Biochemist: The target is a DUF2764 domain-containing protein from the PVC group.

Target sequence: MSYYYLVASLPALVLGENPPVAPESFRFSCIGVLNESDLRDLDLILAGRADQGASEFAQSWFAADAQLRNAVARQRGTRLGVEARGYQKDHPGFSVSIEKAVTDAFAKGHPLERELTLDRTRWQLLDELTLKEPFGLPAVLAFAVKLQLATRWAQLKDEEGLKRVEDLVGKMEAQG

Starting minibinder: MKKLTEEEIEELVFSSDDFPAEFFKDIVMKVIGEDEEEARELMKEIYKIAGEKSDEEIEKILDEVFN

Here is the predicted structure of the unmutated complex.
Amino acid sequence: MSYYYLVASLPALVLGENPPVAPESFRFSCIGVLNESDLRDLDLILAGRADQGASEFAQSWFAADAQLRNAVARQRGTRLGVEARGYQKDHPGFSVSIEKAVTDAFAKGHPLERELTLDRTRWQLLDELTLKEPFGLPAVLAFAVKLQLATRWAQLKDEEGLKRVEDLVGKMEAQG
Amino acid sequence: MKKLTEEEIEELVFSSDDFPAEFFKDIVMKVIGEDEEEARELMKEIYKIAGEKSDEEIEKILDEVFN
């Protein structure tokens, strides 16, 4: 099914910049447009349950994102002395390019550059998933995930929240 | 209790959604020195900053992971 008018109405998203639409507003735009099965896939993907989705997009995105997250867990586990093996998610397939992208990200010397590189990799994977149906469900679902990523970056730039964590850590240090 | 750098804090915030909560707990415990009460409180604030979970979801996750 084509969602041409919905896709044509979606604003441009730029990773690292505040998104022009809130996730709730975007989801509201999908209500009454997406059929029931596609809306269910949207909600599953946004809830981190793409593995339960019915669409090819949901299954392909789950596999790619699970592999990426597994590789990140291995890298962070190694750096912090935490065993990652018991926390790996099973997924179909294997992409050498995902493993390389994660290794390259962890070669960065600054955490913000590392995280941005990982999310740029996710952005590219999402774009690849839309190629067969550029005005169909994949385009809508890819936009949803991109919006989630961009919103995460906007929230993490909130200096008030980061200060609360710094203050909490400071209190923990004083108590020790 | 160990001092956390700004980079370590940023990594914890960015990591909060990338892993199962049990693995994230292990990471946080390793970073702050194995105090479960401190780990629970830090994870709570990190999840709030990340903004991807409701307060109810956060409390449910913390109850499950810390018992």
């Amino acid at each position: 099914m084509s969602y041409y008018y919905l896709v044509a109405s979606l604003p441009a998203l730029v990773l690292g910049e505040n998104p022009p639409v809130a996730p709730e507003s975007f989801r509201f735009s999908c209500i009454g447009v997406l059929n029931e099965s596609d809306l269910r896939d949207l909600d599953l993907i946004l809830a981190g349950r793409a593995d339960q989705g019915a669409s090819e997009f949901a299954q392909s995105w789950f596999a790619a994102d699970a592999q990426l997250r597994n590789a990140v867990a291995r890298q962070r586990g190694t750096r912090l002395g935490v065993e990652a093996r018991g926390y790996q998610k099973d997924h179909p397939g294997f992409s050498v390019s995902i493993e390389k992208a994660v290794t390259d990200a962890f070669a960065k010397g600054h955490p913000l550059e590392r995280e941005l590189t990982l999310d740029r990799t996710r952005w590219q994977l999402l774009d690849e998933l839309t190629l067969k149906e550029p005005f169909g469900l994949p385009a809508v679902l890819a936009f949803a995930v991109k919006l989630q990523l961009a919103t995460r970056w906007a929230q993490l730039k909130d200096e008030e929240g980061l200060k609360r964590v710094e203050d909490l850590v400071g209190k923990m240090e004083a108590q020790g | 209790m160990k001092k956390l750098t700004e980079e370590e804090i940023e990594e914890l915030v960015f990591s909060s959604d990338d892993f199962p909560a049990e693995f994230f707990k292990d990471i946080v415990m390793k970073v702050i020195g194995e105090d479960e009460e401190e780990a629970r409180e830090l994870m709570k604030e990190i999840y709030k900053i990340a903004g991807e979970k409701s307060d109810e979801e956060i409390e449910k996750i913390l109850d499950e992971v810390f018992n």

Structural biologist: All structures and binding effects here are computed predictions, not experimental findings.

Biochemist: The starting design is our template. A colleague thinks that changing its lysine 30 to isoleucine weakens binding. Does it?

Structural biologist: Yes, predicted binding is weaker, so the template stays. Lys30, in the binder's second helix, rests against the target's Val82. Isoleucine might seem a natural partner for valine, but the variant cannot be placed reliably on the target, leaving no contacts to interpret.

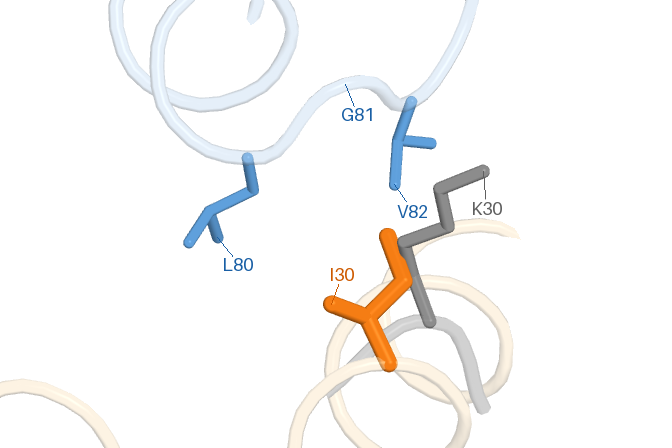
Lysine 30 to isoleucine near Leu80, Gly81 and Val82, with the old side chain gray, the new one orange and target residues blue. The close-ups each come from a single predicted structure, whose polar contacts are dashed; the text goes by what most predictions agree on, which may be fewer bonds.

Biochemist: Do phenylalanine 14 to leucine and aspartate 35 to asparagine together make a better binder?

Structural biologist: Yes, a better one in the predictions, and it becomes the template. Phe14, in the first helix, lies against the target's Leu112, Glu115, Trp153 and Leu156. Leucine gives up Leu112, keeps the others and reaches Arg152, adding a backbone hydrogen bond. Elsewhere, the binder gains hydrophobic contacts with Met172 and Leu162 but loses its salt bridges to Arg69. Loop position 35 has no lasting target contact either way. The smaller leucine may seat the helix better, but the edits cannot be credited separately.

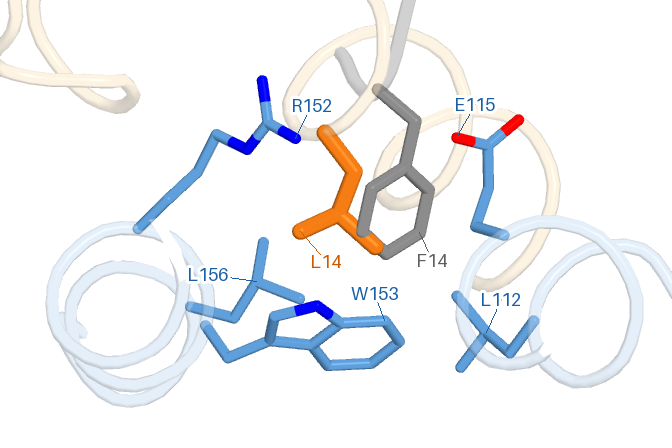
Phenylalanine 14 to leucine among the target's Leu112, Glu115, Arg152, Trp153 and Leu156.

Biochemist: Tell me whether aspartate 26 to lysine affects binding.

Structural biologist: It seems to: predicted binding improves, and the edit is carried forward. In the second helix, Asp26 touches only the target's Val82. Lysine keeps that contact, lies against Tyr87 and hydrogen-bonds to it. Its longer hydrocarbon stem probably suits this partly hydrophobic loop better than a short acid does.

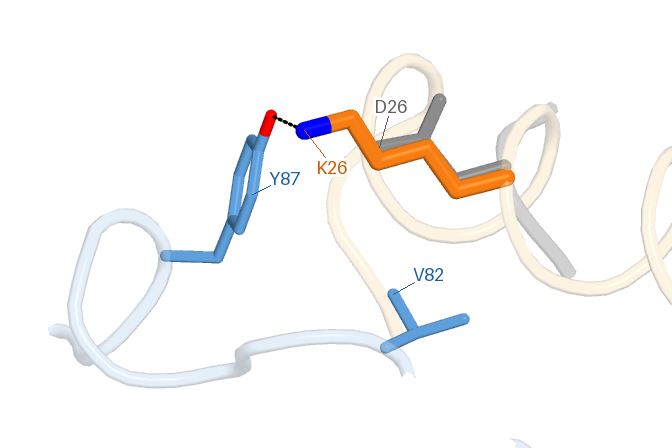
Aspartate 26 to lysine beside the target's Val82 and Tyr87.

Biochemist: What is the net effect of glutamate 7 to asparagine?

Structural biologist: A predicted loss, so it is dropped. Glu7, early in the first helix, leans on the target's Leu112. Asparagine instead touches His110 and hydrogen-bonds to it. That exposed bond may be worth little when water offers the same, though the contacts do not settle the cause.

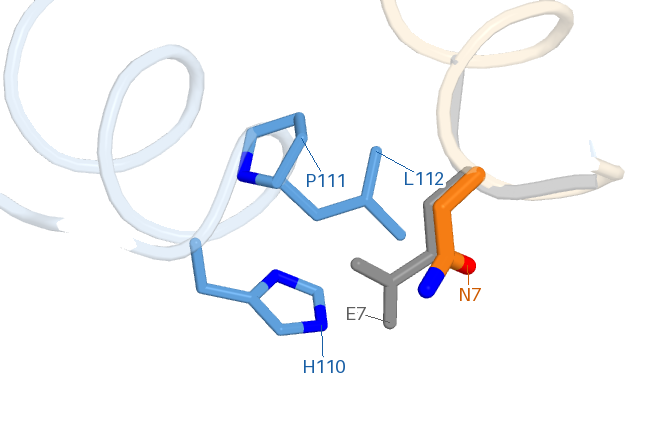
Glutamate 7 to asparagine near the target's His110, Pro111 and Leu112.

Biochemist: Would isoleucine 9 to arginine bind less well than the template?

Structural biologist: Yes, less well in the model, and Ile9 stays. From the first helix it nestles against the target's Val165, Glu166 and Val169. Arginine holds no consistent contact, even with Glu166 nearby. The valines probably call for a compact hydrophobic partner.

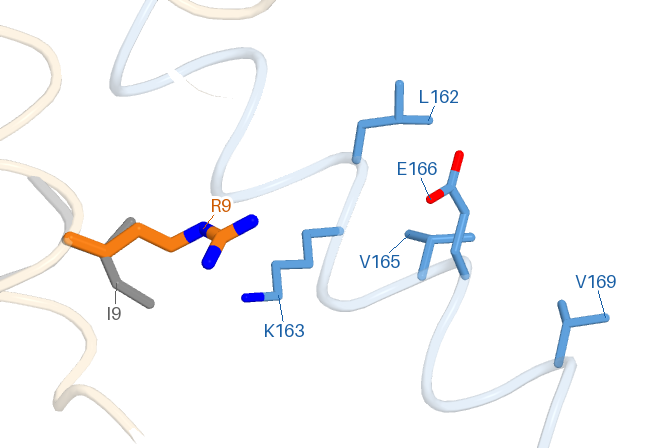
Isoleucine 9 to arginine beside the target's Leu162, Val165, Glu166 and Val169.

Biochemist: Is my colleague right that glutamate 22 to glutamine with alanine 50 to glycine binds more poorly?

Structural biologist: No, predicted binding is comparable, and the template is unchanged. Gln22, in the second helix, meets the target's Tyr87 as glutamate does. In the third helix, Ala50 only grazes Gln155, whereas glycine makes a backbone hydrogen bond to it. The binder's Ile49 loses Val165, so small gains and losses may cancel.

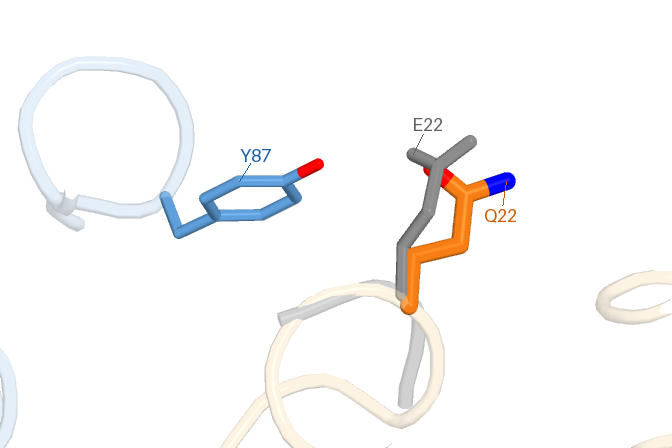
Glutamate 22 to glutamine next to the target's Tyr87.

Biochemist: Is the version with glutamate 22 to tyrosine and glutamate 38 to asparagine a better binder?

Structural biologist: No, it is predicted to be far poorer, and both edits are discarded. Tyr22 loses the contact with the target's Tyr87, while Asn38, in the third helix, still touches Met172. The first helix also rearranges its contacts: Glu10 leaves the target's Leu156 and Glu11 leaves Arg76, while Glu10 and Leu14 reach Pro111. The bulky ring may fit badly, but either edit could be responsible.

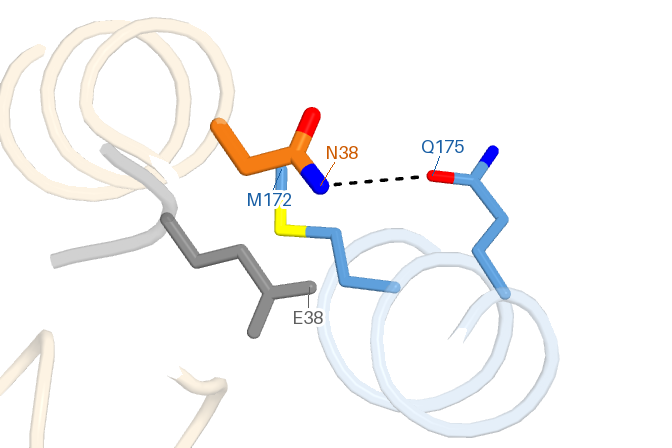
Glutamate 38 to asparagine near the target's Met172 and Gln175.

Biochemist: Does glutamate 7 to tryptophan affect binding?

Structural biologist: It seems to: modelled binding weakens, so Glu7 remains. Tryptophan keeps the target's Leu112 and spreads over His110 and Pro111, while the binder's Glu11 loses Arg76. The broader contact does not explain the result, and shows that covering more surface need not help.

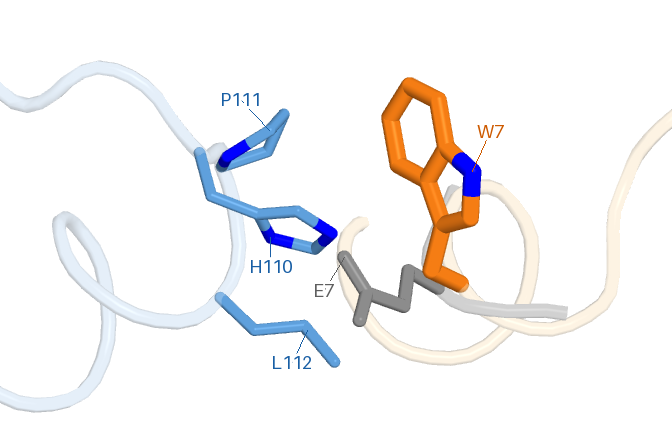
Glutamate 7 to tryptophan by the target's His110, Pro111 and Leu112.

Biochemist: What is the net effect of proline 20 to valine plus glutamate 45 to glutamine?

Structural biologist: A large predicted loss, and neither is kept. Pro20, in the loop before the second helix, touches the target's Tyr87. Glu45, in the third helix, forms a salt bridge with Arg164. The variant has no trustworthy bound arrangement. Losing proline's rigidity or glutamate's charge could each matter, and this trial cannot separate them.

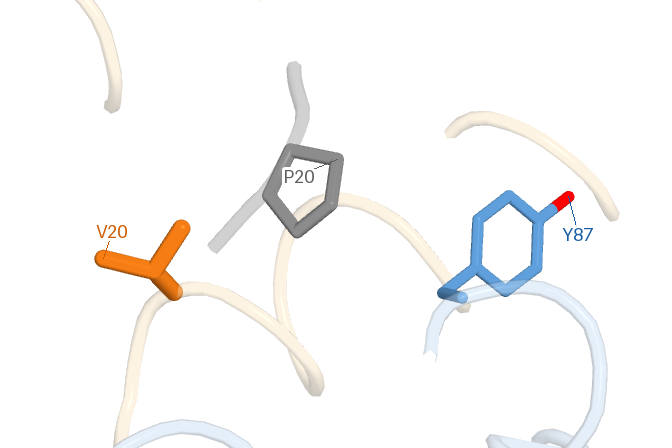
Proline 20 to valine near the target's Tyr87, with the variant overlaid on the earlier design's pose.

Biochemist: Would serine 15 to histidine bind less well?

Structural biologist: Yes, far less well by prediction, so the template stands. Ser15, in the first helix, hydrogen-bonds to the target's Arg76. Histidine touches and hydrogen-bonds to both Arg76 and Glu115, which looks favorable and leaves the loss unexplained. Perhaps a rigid ring is awkward between these charged side chains.

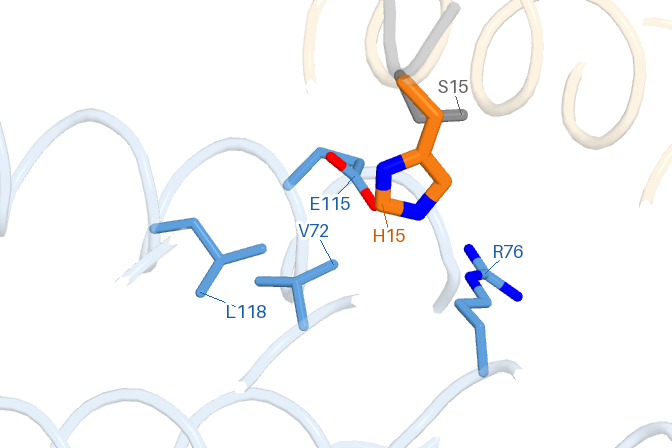
Serine 15 to histidine among the target's Val72, Arg76, Glu115 and Leu118.

Biochemist: My colleague expects poorer binding from phenylalanine 23 to valine. Do you agree?

Structural biologist: Yes, the prediction is poorer, and Phe23 stays. Its ring, on the second helix, fits among the target's Ala73, Val82, Ala84 and Tyr87. Valine reaches only Tyr87, and contacts along the first helix shift too. It is probably too short to fill this hydrophobic site.

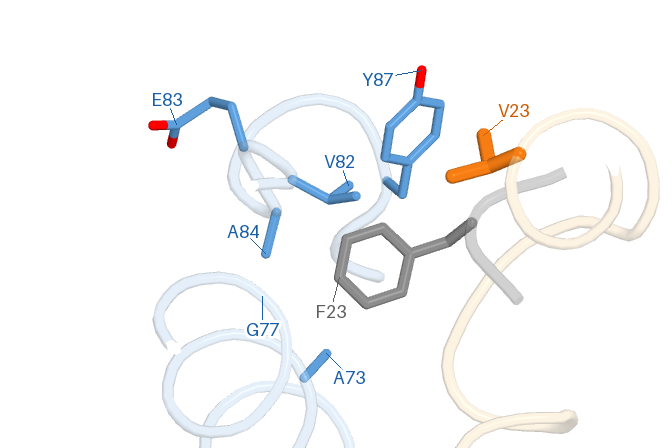
Phenylalanine 23 to valine amid the target's Ala73, Val82, Ala84 and Tyr87.

Biochemist: Does glutamate 7 to alanine with alanine 50 to proline give a better binder?

Structural biologist: No, it is predicted to be on par, so we keep the template. Ala7 touches the target's Pro111 instead of Leu112, and Pro50 just brushes Arg152 and Gln155. The binder's Asp17 gains a salt bridge to Arg152, while Ile49 loses Val165. Either both edits are tolerated or they offset each other.

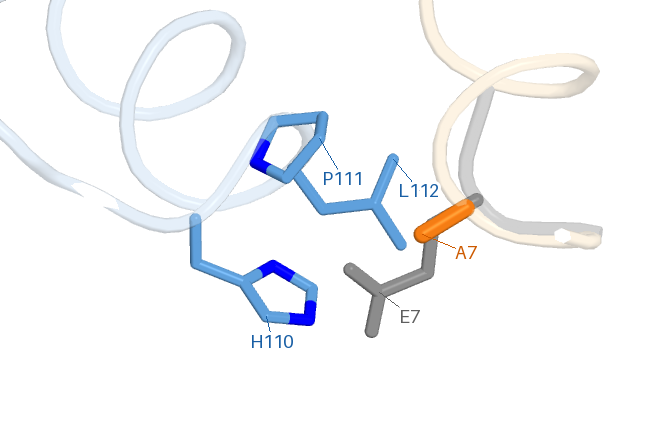
Glutamate 7 to alanine near the target's His110, Pro111 and Leu112.

Biochemist: Tell me whether lysine 30 to glutamine changes binding.

Structural biologist: It appears to: predicted binding weakens greatly, and the edit is dropped. In this template Lys30 lies along the target's Leu80 and Val82, but glutamine makes no stable contact. Taken with the isoleucine trial, this suggests that lysine's reach, its charge or both matter here.

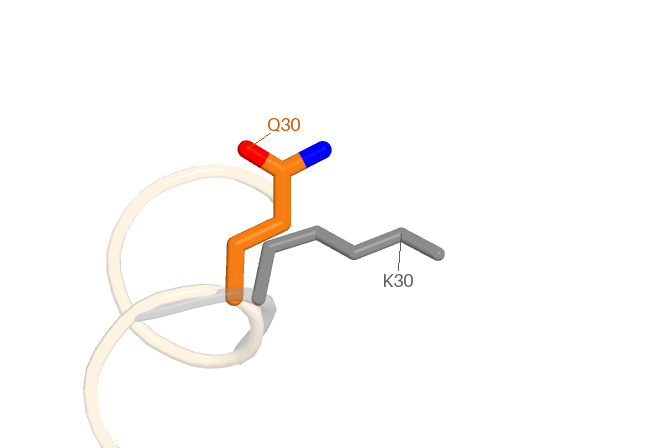
Lysine 30 to glutamine, with the old binder overlaid on the new pose and no target residue close enough to draw.

Biochemist: What is the net effect of serine 15 to glutamate?

Structural biologist: A predicted gain, making this the new template. Serine's hydrogen bond to the target's Arg76 becomes a salt bridge, with the glutamate also lying against the arginine. Unlike histidine, it is flexible and negatively charged, and the pairing apparently outweighs repulsion from the nearby Glu115. The binder's Asp17 also gains a salt bridge to Arg152, and Asp18 a backbone hydrogen bond to Arg69, though Ile49 loses Val165.

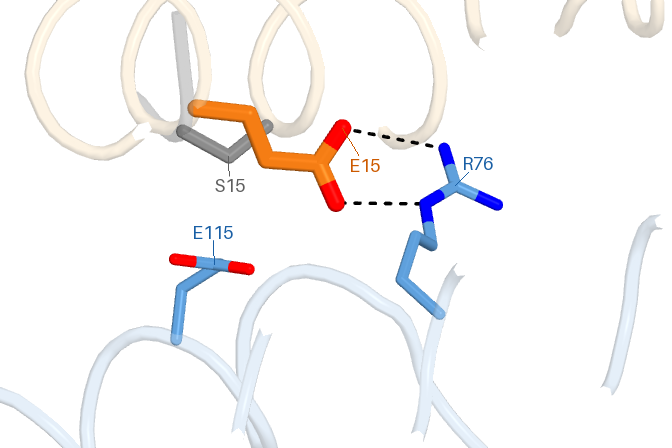
Serine 15 to glutamate beside the target's Arg76 and Glu115.

Biochemist: Would phenylalanine 23 to glutamate bind less well than this template?

Structural biologist: Yes, much less well in the model, so it is set aside. Glutamate retains the target's Tyr87 but loses Ala73, Val82 and Ala84. A carboxylate probably gains nothing in this hydrophobic site to repay the cost of shedding water.

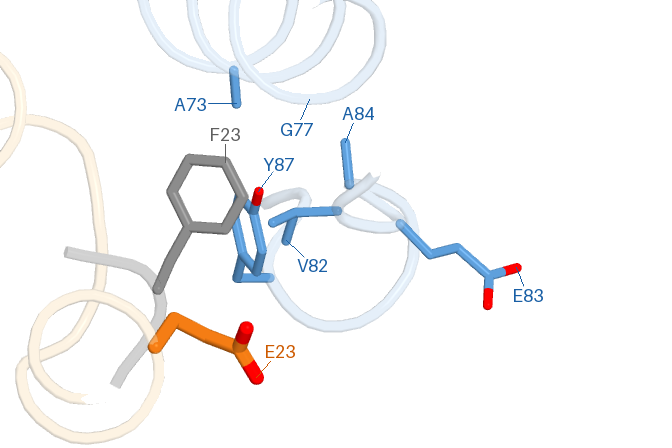
Phenylalanine 23 to glutamate amid the target's Ala73, Val82, Ala84 and Tyr87.

Biochemist: Is phenylalanine 23 to methionine a poorer binder, as my colleague suspects?

Structural biologist: Yes, predicted binding is far poorer, and the template holds. Methionine touches the same target residues as phenylalanine, so those contacts cannot explain it. Salt bridges also reshuffle, with the binder's Asp17 moving from Arg152 to Arg69. A flexible chain may fill the site less snugly than a flat ring.

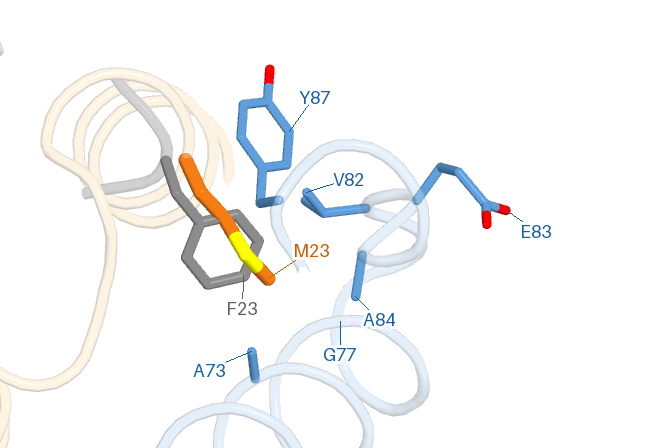
Phenylalanine 23 to methionine amid the target's Ala73, Val82, Ala84 and Tyr87.

Biochemist: Does phenylalanine 23 to leucine make a better binder?

Structural biologist: No, a far poorer one by prediction, so Phe23 remains. Leucine keeps only the target's Tyr87, and the binder's Ile27 loses Val82. Across these substitutions, the site seems to need the ring's size and shape as well as its hydrophobicity.

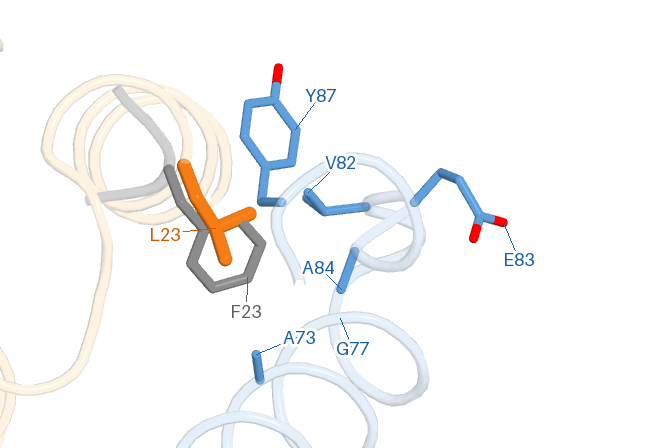
Phenylalanine 23 to leucine amid the target's Ala73, Val82, Ala84 and Tyr87.

Biochemist: Does glutamate 10 to proline affect binding?

Structural biologist: It seems to: computed binding falls sharply, and the edit is not kept. Glu10 stretches across the target's Leu112, Leu156 and Leu162, whereas proline reaches only Leu112. Proline also lacks a backbone amide hydrogen, so it may distort the first helix.

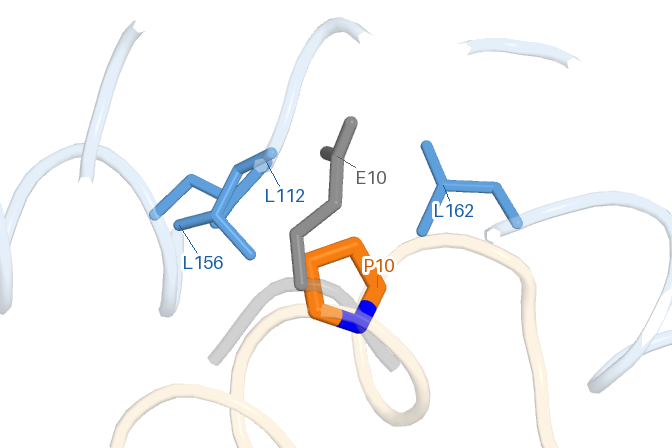
Glutamate 10 to proline near the target's Leu112, Leu156 and Leu162.

Biochemist: Which design is best overall?

Structural biologist: The one carrying phenylalanine 14 to leucine, serine 15 to glutamate, aspartate 26 to lysine and aspartate 35 to asparagine. It is predicted to bind far better than the starting design, with a confidently modelled interface.

Final sequence: MKKLTEEEIEELVLESDDFPAEFFKKIVMKVIGENEEEARELMKEIYKIAGEKSDEEIEKILDEVFN

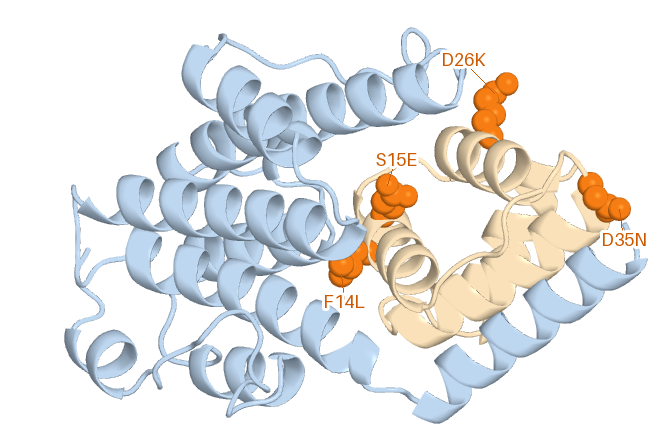
The final complex, with the target pale blue, the binder pale orange and the side chains that differ from the start as orange spheres.

Biochemist: What does this target want from a binder?

Structural biologist: Along the binder's first helix, the predictions favor hydrophobic Ile9 against the target's Val165, a long side chain at 10 across its leucines, and Leu14 by Trp153 and Leu156, though Leu14 is only assessed alongside Asn35. They also favor acids facing the target's arginines: Glu15 at Arg76, supported by Glu11, Asp17 and Asp18.

On the second helix, they favor phenylalanine at 23 and lysines at 26 and 30, covering the target's surface around Leu80, Val82 and Tyr87. The third helix adds hydrophobic contacts and Glu45's salt bridge to Arg164, whose individual worth is unresolved.

The predictions argue against nonaromatic replacements for Phe23, shorter side chains at 30, arginine at 9, proline at 10, histidine at 15, and asparagine or tryptophan at 7. Extra contacts alone are a poor guide: side chains seem to help when their shape and charge match the surface they face.